The target was the cytotoxic translational repressor of a toxin-antitoxin stability system from Verrucomicrobiota.

Target sequence: MFQIVFNEISAAEISRLDTLEQLELLDEFKVTEQDLENLGDERFGKIERDGRVLYRFRAKDWRFYFEVKDGLVIVHRVLHKGTFTDFAFRSKIPIGEDEELAKSKHFWKLIDEGRAARRL

Starting minibinder sequence: MTLAEARREYRAGERGFDRTAAESARKMDPYGTRLRDMAERGAPKAEDADDWEQLAALNALFRRQRRYFAKKLRSLRALIRRLEAETGEPS

Modelled complex:
Amino acid sequence: MFQIVFNEISAAEISRLDTLEQLELLDEFKVTEQDLENLGDERFGKIERDGRVLYRFRAKDWRFYFEVKDGLVIVHRVLHKGTFTDFAFRSKIPIGEDEELAKSKHFWKLIDEGRAARRL
Amino acid sequence: MTLAEARREYRAGERGFDRTAAESARKMDPYGTRLRDMAERGAPKAEDADDWEQLAALNALFRRQRRYFAKKLRSLRALIRRLEAETGEPS
């Protein structure tokens, strides 16, 4: 099981949730190597662009976007599904959320802002 | 327990969790920072094993504390909802 690290942005994003929802999400968010090897699970997904690999954890309306580096899970953002609603309505082809986000410059800008934040 | 008392206990539980979360971040920051710096250099060392053990122990401790607060707040929320239904007062 990987050790999990948040940053100033992703920690603040979690802190805005209702307290009990925070506690339940944080208890549910556990990452093993098997979870990352078996990405057909709705809970975990992978988002790739130009050799960049990002992982996604899904629980209800929330998404944790994280990378794995040297045994650490580093959470860049914790975002509501509604953050990306406009992306889903721009395509007439029904493709998955992860595939749409992989194409979005706006999504990767949000990830990069989280990646640059100081870790807690 | 009255509705007013249950609401106070729920808010006290939220404050207790906030203090625990802040303490967790403070205690884990030095270990996360050192391990991040090691990852940037690209070469884990044998001496990093102690930092990994301490980070893992802190994560386990705070995971137990989060489960305690989740159980407490879940129970209080159920009680509050029942008491609100009996008195007609919204939360």
């Amino acid at each position: 099981m990987f050790q999990i690290v948040f940053n100033e942005i992703s920690a603040a994003e979690i802190s805005r949730l209702d307290t009990l929802e925070q506690l339940e999400l944080l208890d549910e968010f556990k990452v093993t190597e098997q979870d990352l090897e078996n990405l057909g699970d709705e809970r975990f997904g992978k988002i790739e662009r130009d050799g960049r690999v990002l992982y996604r954890f899904r629980a209800k309306d929330w998404r944790f976007y994280f990378e794995v580096k040297d045994g650490l899970v580093i959470v860049h953002r914790v975002l509501h599904k509604g953050t990306f609603t406009d992306f889903a309505f721009r395509s007439k082809i029904p493709i998955g959320e992860d595939e749409e986000l992989a194409k979005s410059k706006h999504f990767w800008k949000l990830i990069d802002e989280g990646r640059a934040a100081r870790r807690l | 327990m009255t509705l007013a008392e249950a609401r106070r206990e729920y808010r006290a539980g939220e404050r207790g969790f906030d203090r625990t979360a802040a303490e967790s971040a403070r205690k884990m920051d030095p270990y996360g920072t050192r391990l991040r710096d090691m990852a940037e250099r690209g070469a884990p060392k044998a001496e990093d094993a102690d930092d990994w053990e301490q980070l893992a122990a802190l994560n386990a401790l705070f995971r137990r504390q989060r489960r305690y607060f989740a159980k407490k707040l879940r129970s209080l929320r159920a009680l509050i909802r029942r008491l609100e239904a009996e008195t007609g007062e919204p939360s």

All structures and changes in binding described here were computed, and none was checked by experiment.

The first mutant, L73→K in the binder's second helix, was a far poorer predicted binder than the starting design, which remained the baseline. L73 had rested against target T19, whereas the lysine mutant could not be placed on the target with confidence. A charged group is costly to shield from water, which may have made it a poor replacement for leucine here.

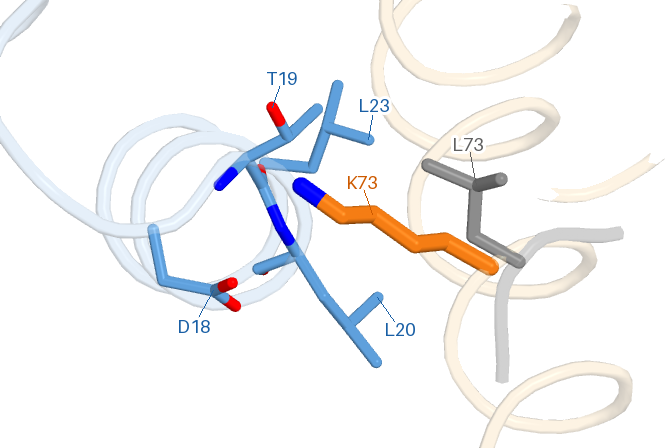
L73→K overlaid on the baseline pose, with the old side chain in gray, the new one in orange and target D18, T19, L20 and L23 in blue. In every panel, a dashed line is a polar contact in that particular model; the text counts only contacts that most of the models share.

R63→I, also in helix 2, was predicted to impair binding severely and was dropped. The arginine had only grazed target D27 and K30, yet no reliable complex emerged with isoleucine. Such light contacts did not explain so large a loss.

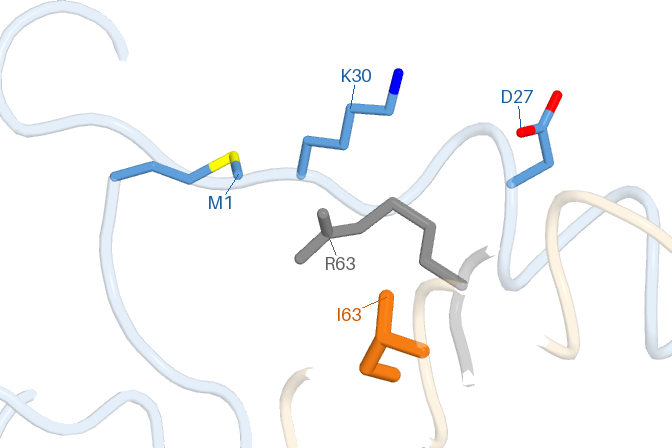
R63→I beside target M1, D27 and K30.

With R74→Y in the same helix, predicted binding was much weaker, and the baseline was kept. R74 had formed a salt bridge with target E24, and the mutant's position on the target was uncertain. Tyrosine cannot supply a positive charge to pair with glutamate, so the missing ion pair was a likely cause.

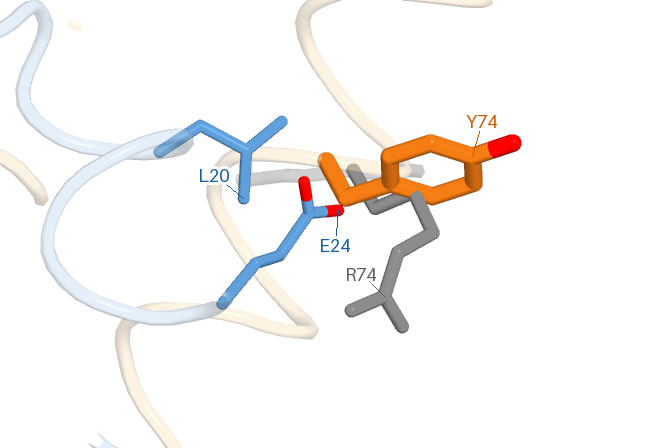
R74→Y superimposed on the baseline pose, near target L20 and E24.

G32→S, in helix 1, gave a far better predicted binder and became the new baseline. Glycine had made no consistent contact, while serine sat against V5 on a target strand. Elsewhere, binder R36 gained contact with target I74, and binder D29 lost its salt bridge to target R118. The small side chain may have filled a gap, and replacing flexible glycine may also have steadied the helix.

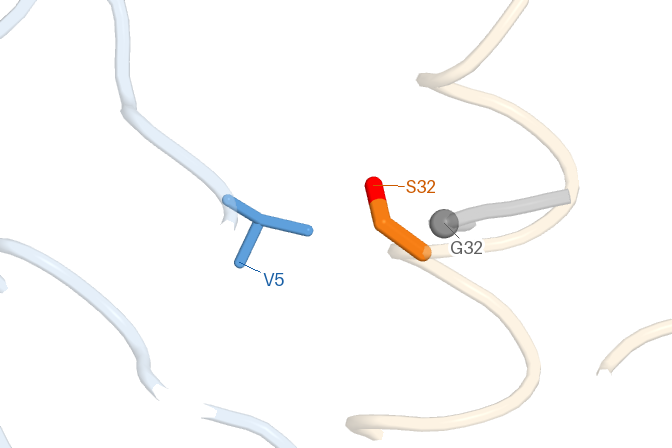
G32→S next to target V5.

One helical turn along, R36→V was predicted to improve binding, and it joined S32 in the baseline. The arginine had touched target I74 and R118, bringing its positive charge close to that of R118. Valine nestled against target V5, I74 and R119. It probably helped by removing repulsion and by offering a compact, nonpolar surface to the two hydrophobic strand residues.

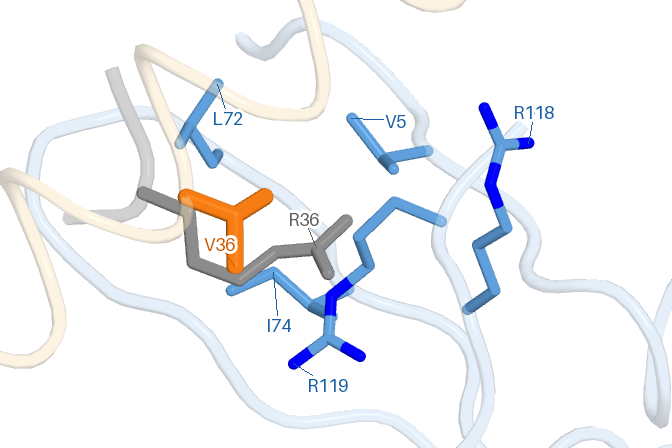
R36→V among target V5, L72, I74, R118 and R119.

L55→K, in helix 2, left predicted binding about the same and was not adopted. Lysine preserved leucine's contact with target Q3 and added a hydrogen bond to the backbone of target I4. Target Q3 also gained a backbone hydrogen bond with binder W52 but lost its bond to binder N59. These gains and losses may have offset each other, a reminder that a new hydrogen bond need not bring a net benefit.

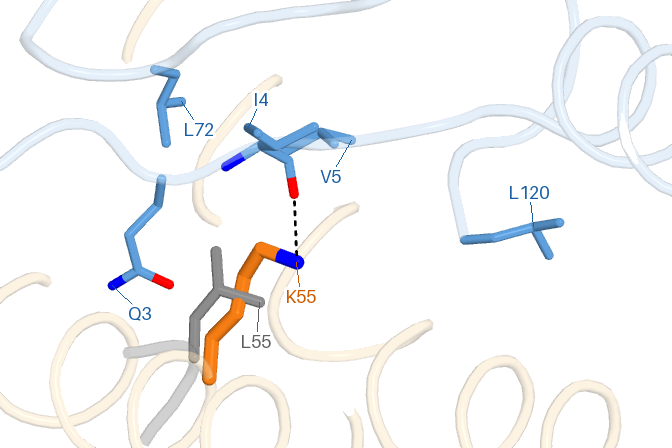
L55→K with target Q3, I4, V5, L72 and L120.

The helix 1 mutant E14→N was neither a better nor a poorer predicted binder, so glutamate stayed. E14 had lain against target T19, near the like charge of target D18. Asparagine removed that charge but scarcely reached T19. Either relief from repulsion balanced the lost contact, or neither mattered much.

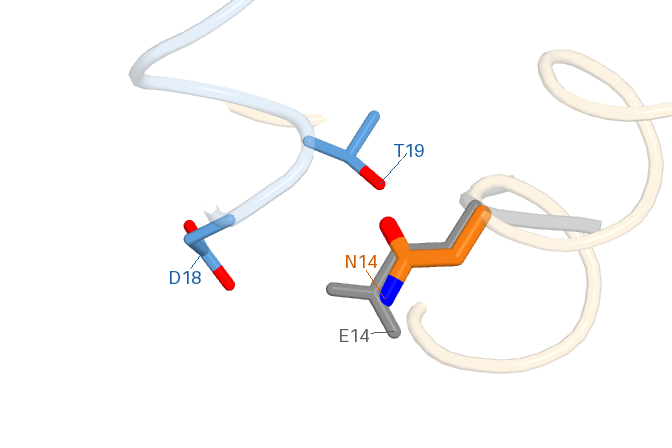
E14→N near target D18 and T19.

Predicted binding became far weaker with E40→Q, in helix 1, and the substitution was rejected. E40 had made a salt bridge with target R119, and the glutamine mutant had no dependable bound arrangement. Because glutamine is nearly the same size and shape as glutamate, the comparison suggested that the negative charge itself mattered opposite the target's arginine-rich end.

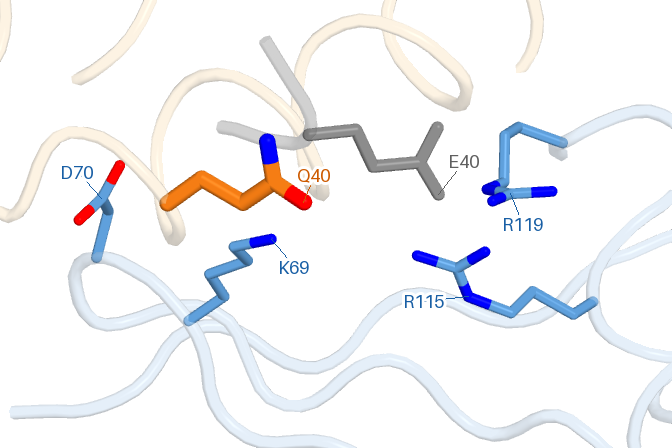
E40→Q overlaid on the baseline pose, with target K69, D70, R115 and R119.

E14→T had little effect on predicted binding, and the baseline stood. Threonine retained the contact with target T19 while removing the charge near target D18. Since this brought no advantage even with the contact intact, repulsion at this helix 1 position was probably a minor burden.

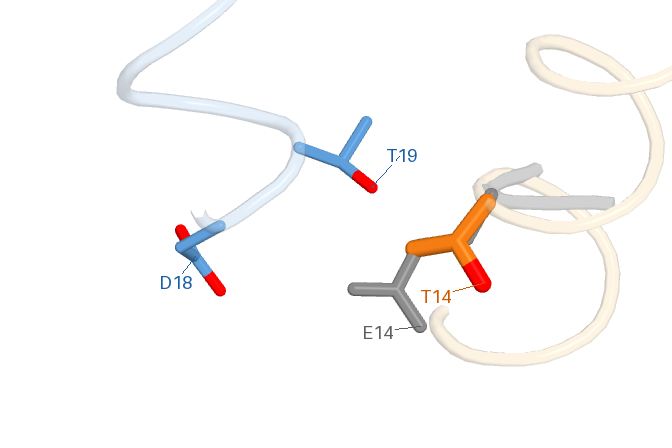
E14→T beside target D18 and T19.

In helix 2, R66→A gave a comparable predicted binder and was not carried forward. Arginine had stretched across target L23 and L26, whereas alanine only brushed L23. Binder F62 meanwhile came into contact with target L26, so a neighboring ring may have made up for the missing side chain.

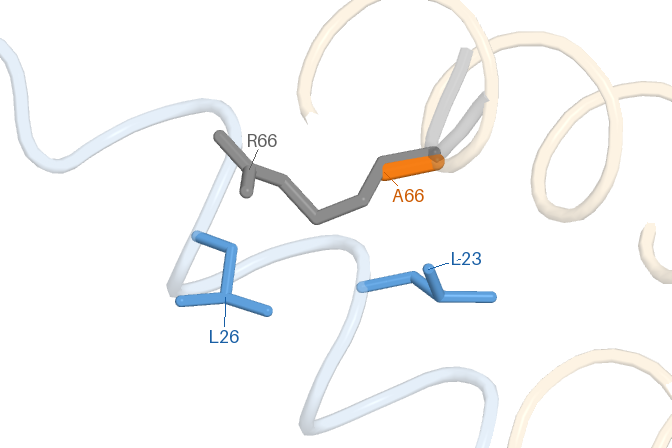
R66→A opposite target L23 and L26.

L73→M, in helix 2, was predicted to impair binding greatly, and leucine was retained. Methionine lost the packing against target T19 and only skimmed target L20 and L23. Binder F69 gained contact with target L23, while binder A39 lost contact with target D70. Taken with the lysine result, this suggested that the site depended on leucine's branched shape, and that a flexible chain fitted poorly even when hydrophobic.

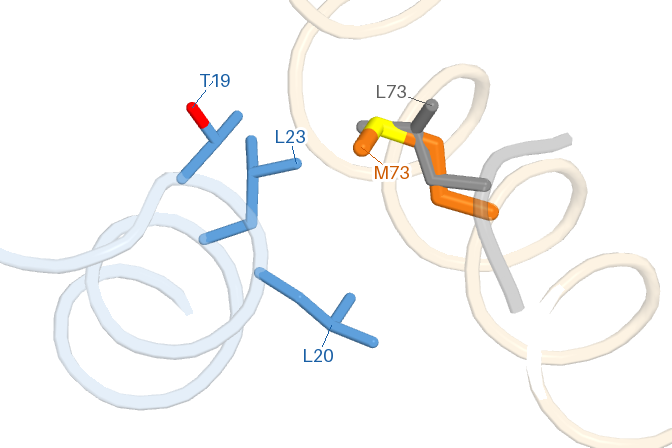
L73→M with target T19, L20 and L23.

Predicted binding was essentially unchanged by R66→K, which was set aside. Lysine lay along target L23 and L26 as arginine had, presumably through the hydrocarbon stretch that both side chains possess. Together with the alanine mutant, it indicated that this helix 2 position needed neither arginine's particular head group nor its length.

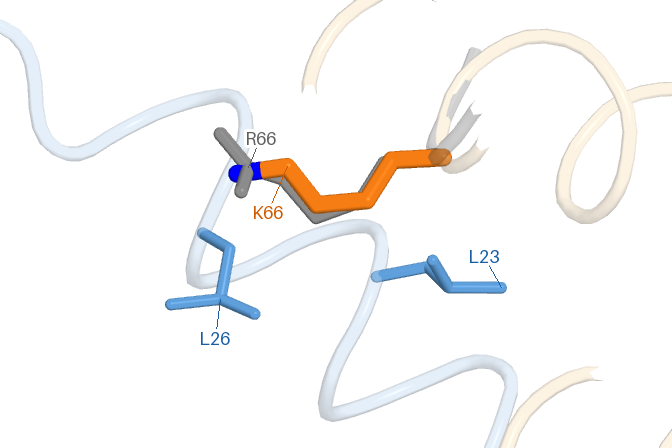
R66→K alongside target L23 and L26.

A70→S, a turn further along helix 2, made a much poorer predicted binder and was discarded. Alanine had fitted against target L23, but serine made only glancing contact with target L20, L23 and E24. Binder L73 lost its contact with target T19. Binder F69 now met target L23, and binder R67 formed a salt bridge with target D27 while approaching the like charge of target K30. A hydroxyl beside the target's leucines may have been enough to shift the helix.

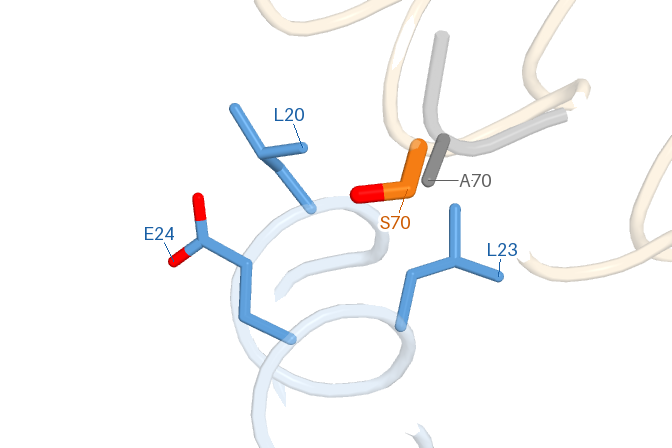
A70→S near target L20, L23 and E24.

R77→M, in helix 2, was predicted neither to improve nor to impair binding, leaving the baseline as it was. Arginine had leaned on target L20, which methionine hardly reached. Binder K45 picked up a contact with target D70, and binder E14 was no longer close to target D18. Close packing from binder position 77 therefore seemed dispensable.

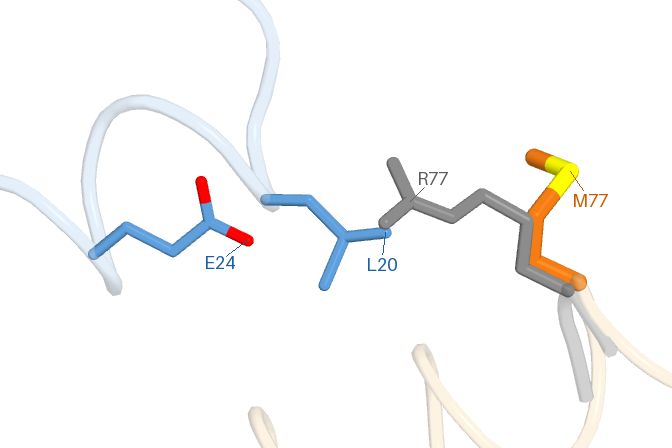
R77→M beside target L20 and E24.

With E14→L, in helix 1, predicted binding was far weaker, so E14 remained. Glutamate had contacted target T19 beside D18, but the leucine mutant yielded no trustworthy model of the complex. Loss of charge was an unlikely explanation, since neutral asparagine and threonine had both been tolerated. The position more plausibly favored a polar side chain over a bulky hydrophobic one.

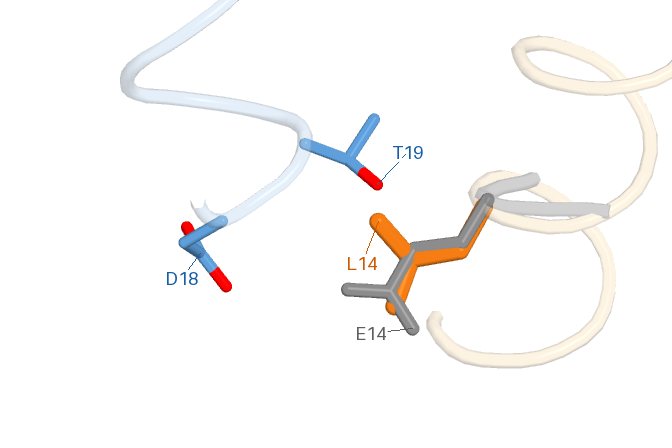
E14→L superimposed on the baseline pose, near target D18 and T19.

D29→S, in helix 1, produced a better predicted binder and entered the baseline alongside S32 and V36. In the preceding baseline, the aspartate had again been forming a salt bridge with target R118. Serine instead hydrogen-bonded to target R118 and to the backbone of target R119, and it touched target L120. Binder A25 also gained contact with L120. The smaller polar residue apparently let the target's tail settle along the helix, which may have outweighed the lost ion pair.

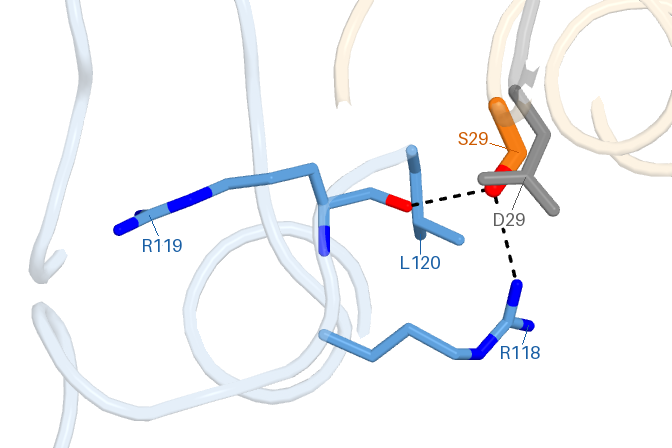
D29→S with target R118, R119 and L120.

A25→M, one turn earlier in helix 1, made no appreciable difference to predicted binding and was not kept. Both alanine and methionine contacted target L120, and the mutant added a distant contact between binder K45 and target D70. A methyl group appeared to be sufficient here, although there was room for more.

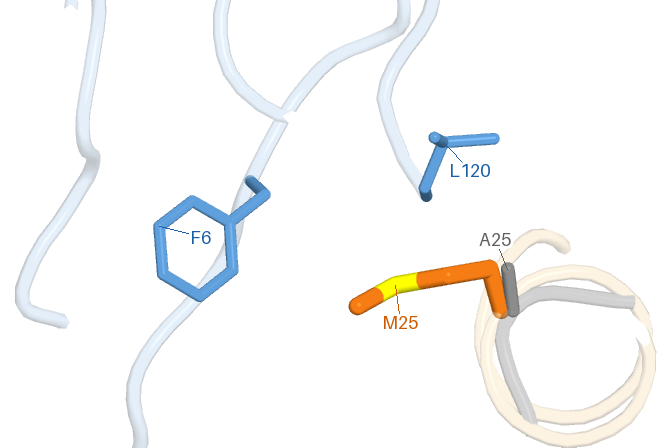
A25→M near target F6 and L120.

The helix 2 mutant W52→Y matched the baseline closely in predicted binding, and tryptophan stayed. Tyrosine kept the contacts with target Q3, G71 and L72 and added hydrogen bonds to the backbones of target M1 and G71, while binder V36 lost contact with target V5. Either aromatic ring seemed able to cover this patch, with the new bonds perhaps only compensating for lost packing.

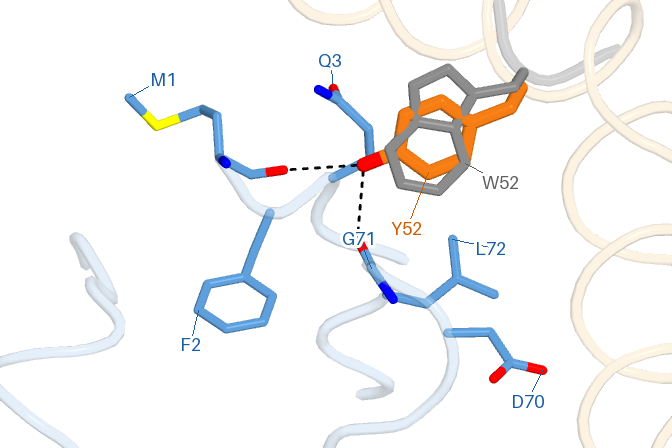
W52→Y among target M1, F2, Q3, D70, G71 and L72.

The highest-ranked design in the series was D29→S/G32→S/R36→V. It was a far better predicted binder than the starting design, and its interface was modelled with confidence.

Final minibinder sequence: MTLAEARREYRAGERGFDRTAAESARKMSPYSTRLVDMAERGAPKAEDADDWEQLAALNALFRRQRRYFAKKLRSLRALIRRLEAETGEPS

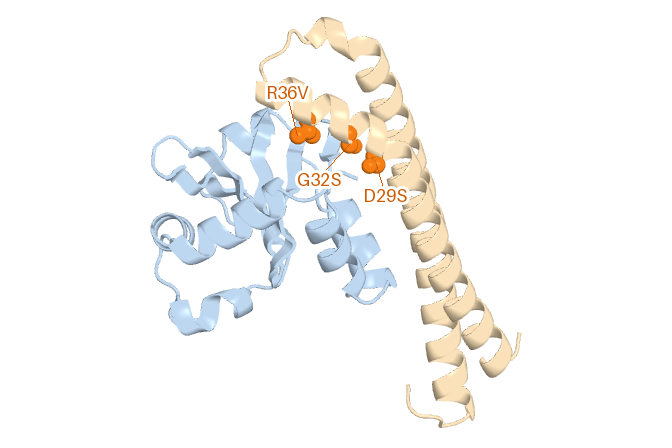
The whole final complex, with the target in pale blue, the binder in pale orange and the side chains of D29→S/G32→S/R36→V as orange spheres.

Where binder helix 1 met the target's strands and tail, the predictions favored small, uncharged side chains: S29 to hydrogen-bond with target R118 and R119, S32 to sit against target V5 and bond to the backbone of target L120, and nonpolar V36 to cover target V5 and I74. They also favored a negative charge at binder position 40, where glutamate paired with target R115 and R119 in the final model.

Against the target helix bearing T19, L20, L23 and E24, the preferred binder residues were a small nonpolar A70, a branched hydrophobic L73 and a positively charged R74. Binder R63 was strongly preferred to isoleucine, for reasons its contacts did not reveal. Binder F17 and N59 also contacted the target, but were never varied.

Other binder positions allowed some choice: tryptophan or tyrosine at 52, any of the polar residues tried at 14, and the tested alternatives at 25, 55, 66 and 77. The predictions argued against leucine at 14, glycine at 32, arginine at 36 near the target's positive tail, neutral replacements at 40 or 74, a hydroxyl at 70, and long, flexible side chains at 73.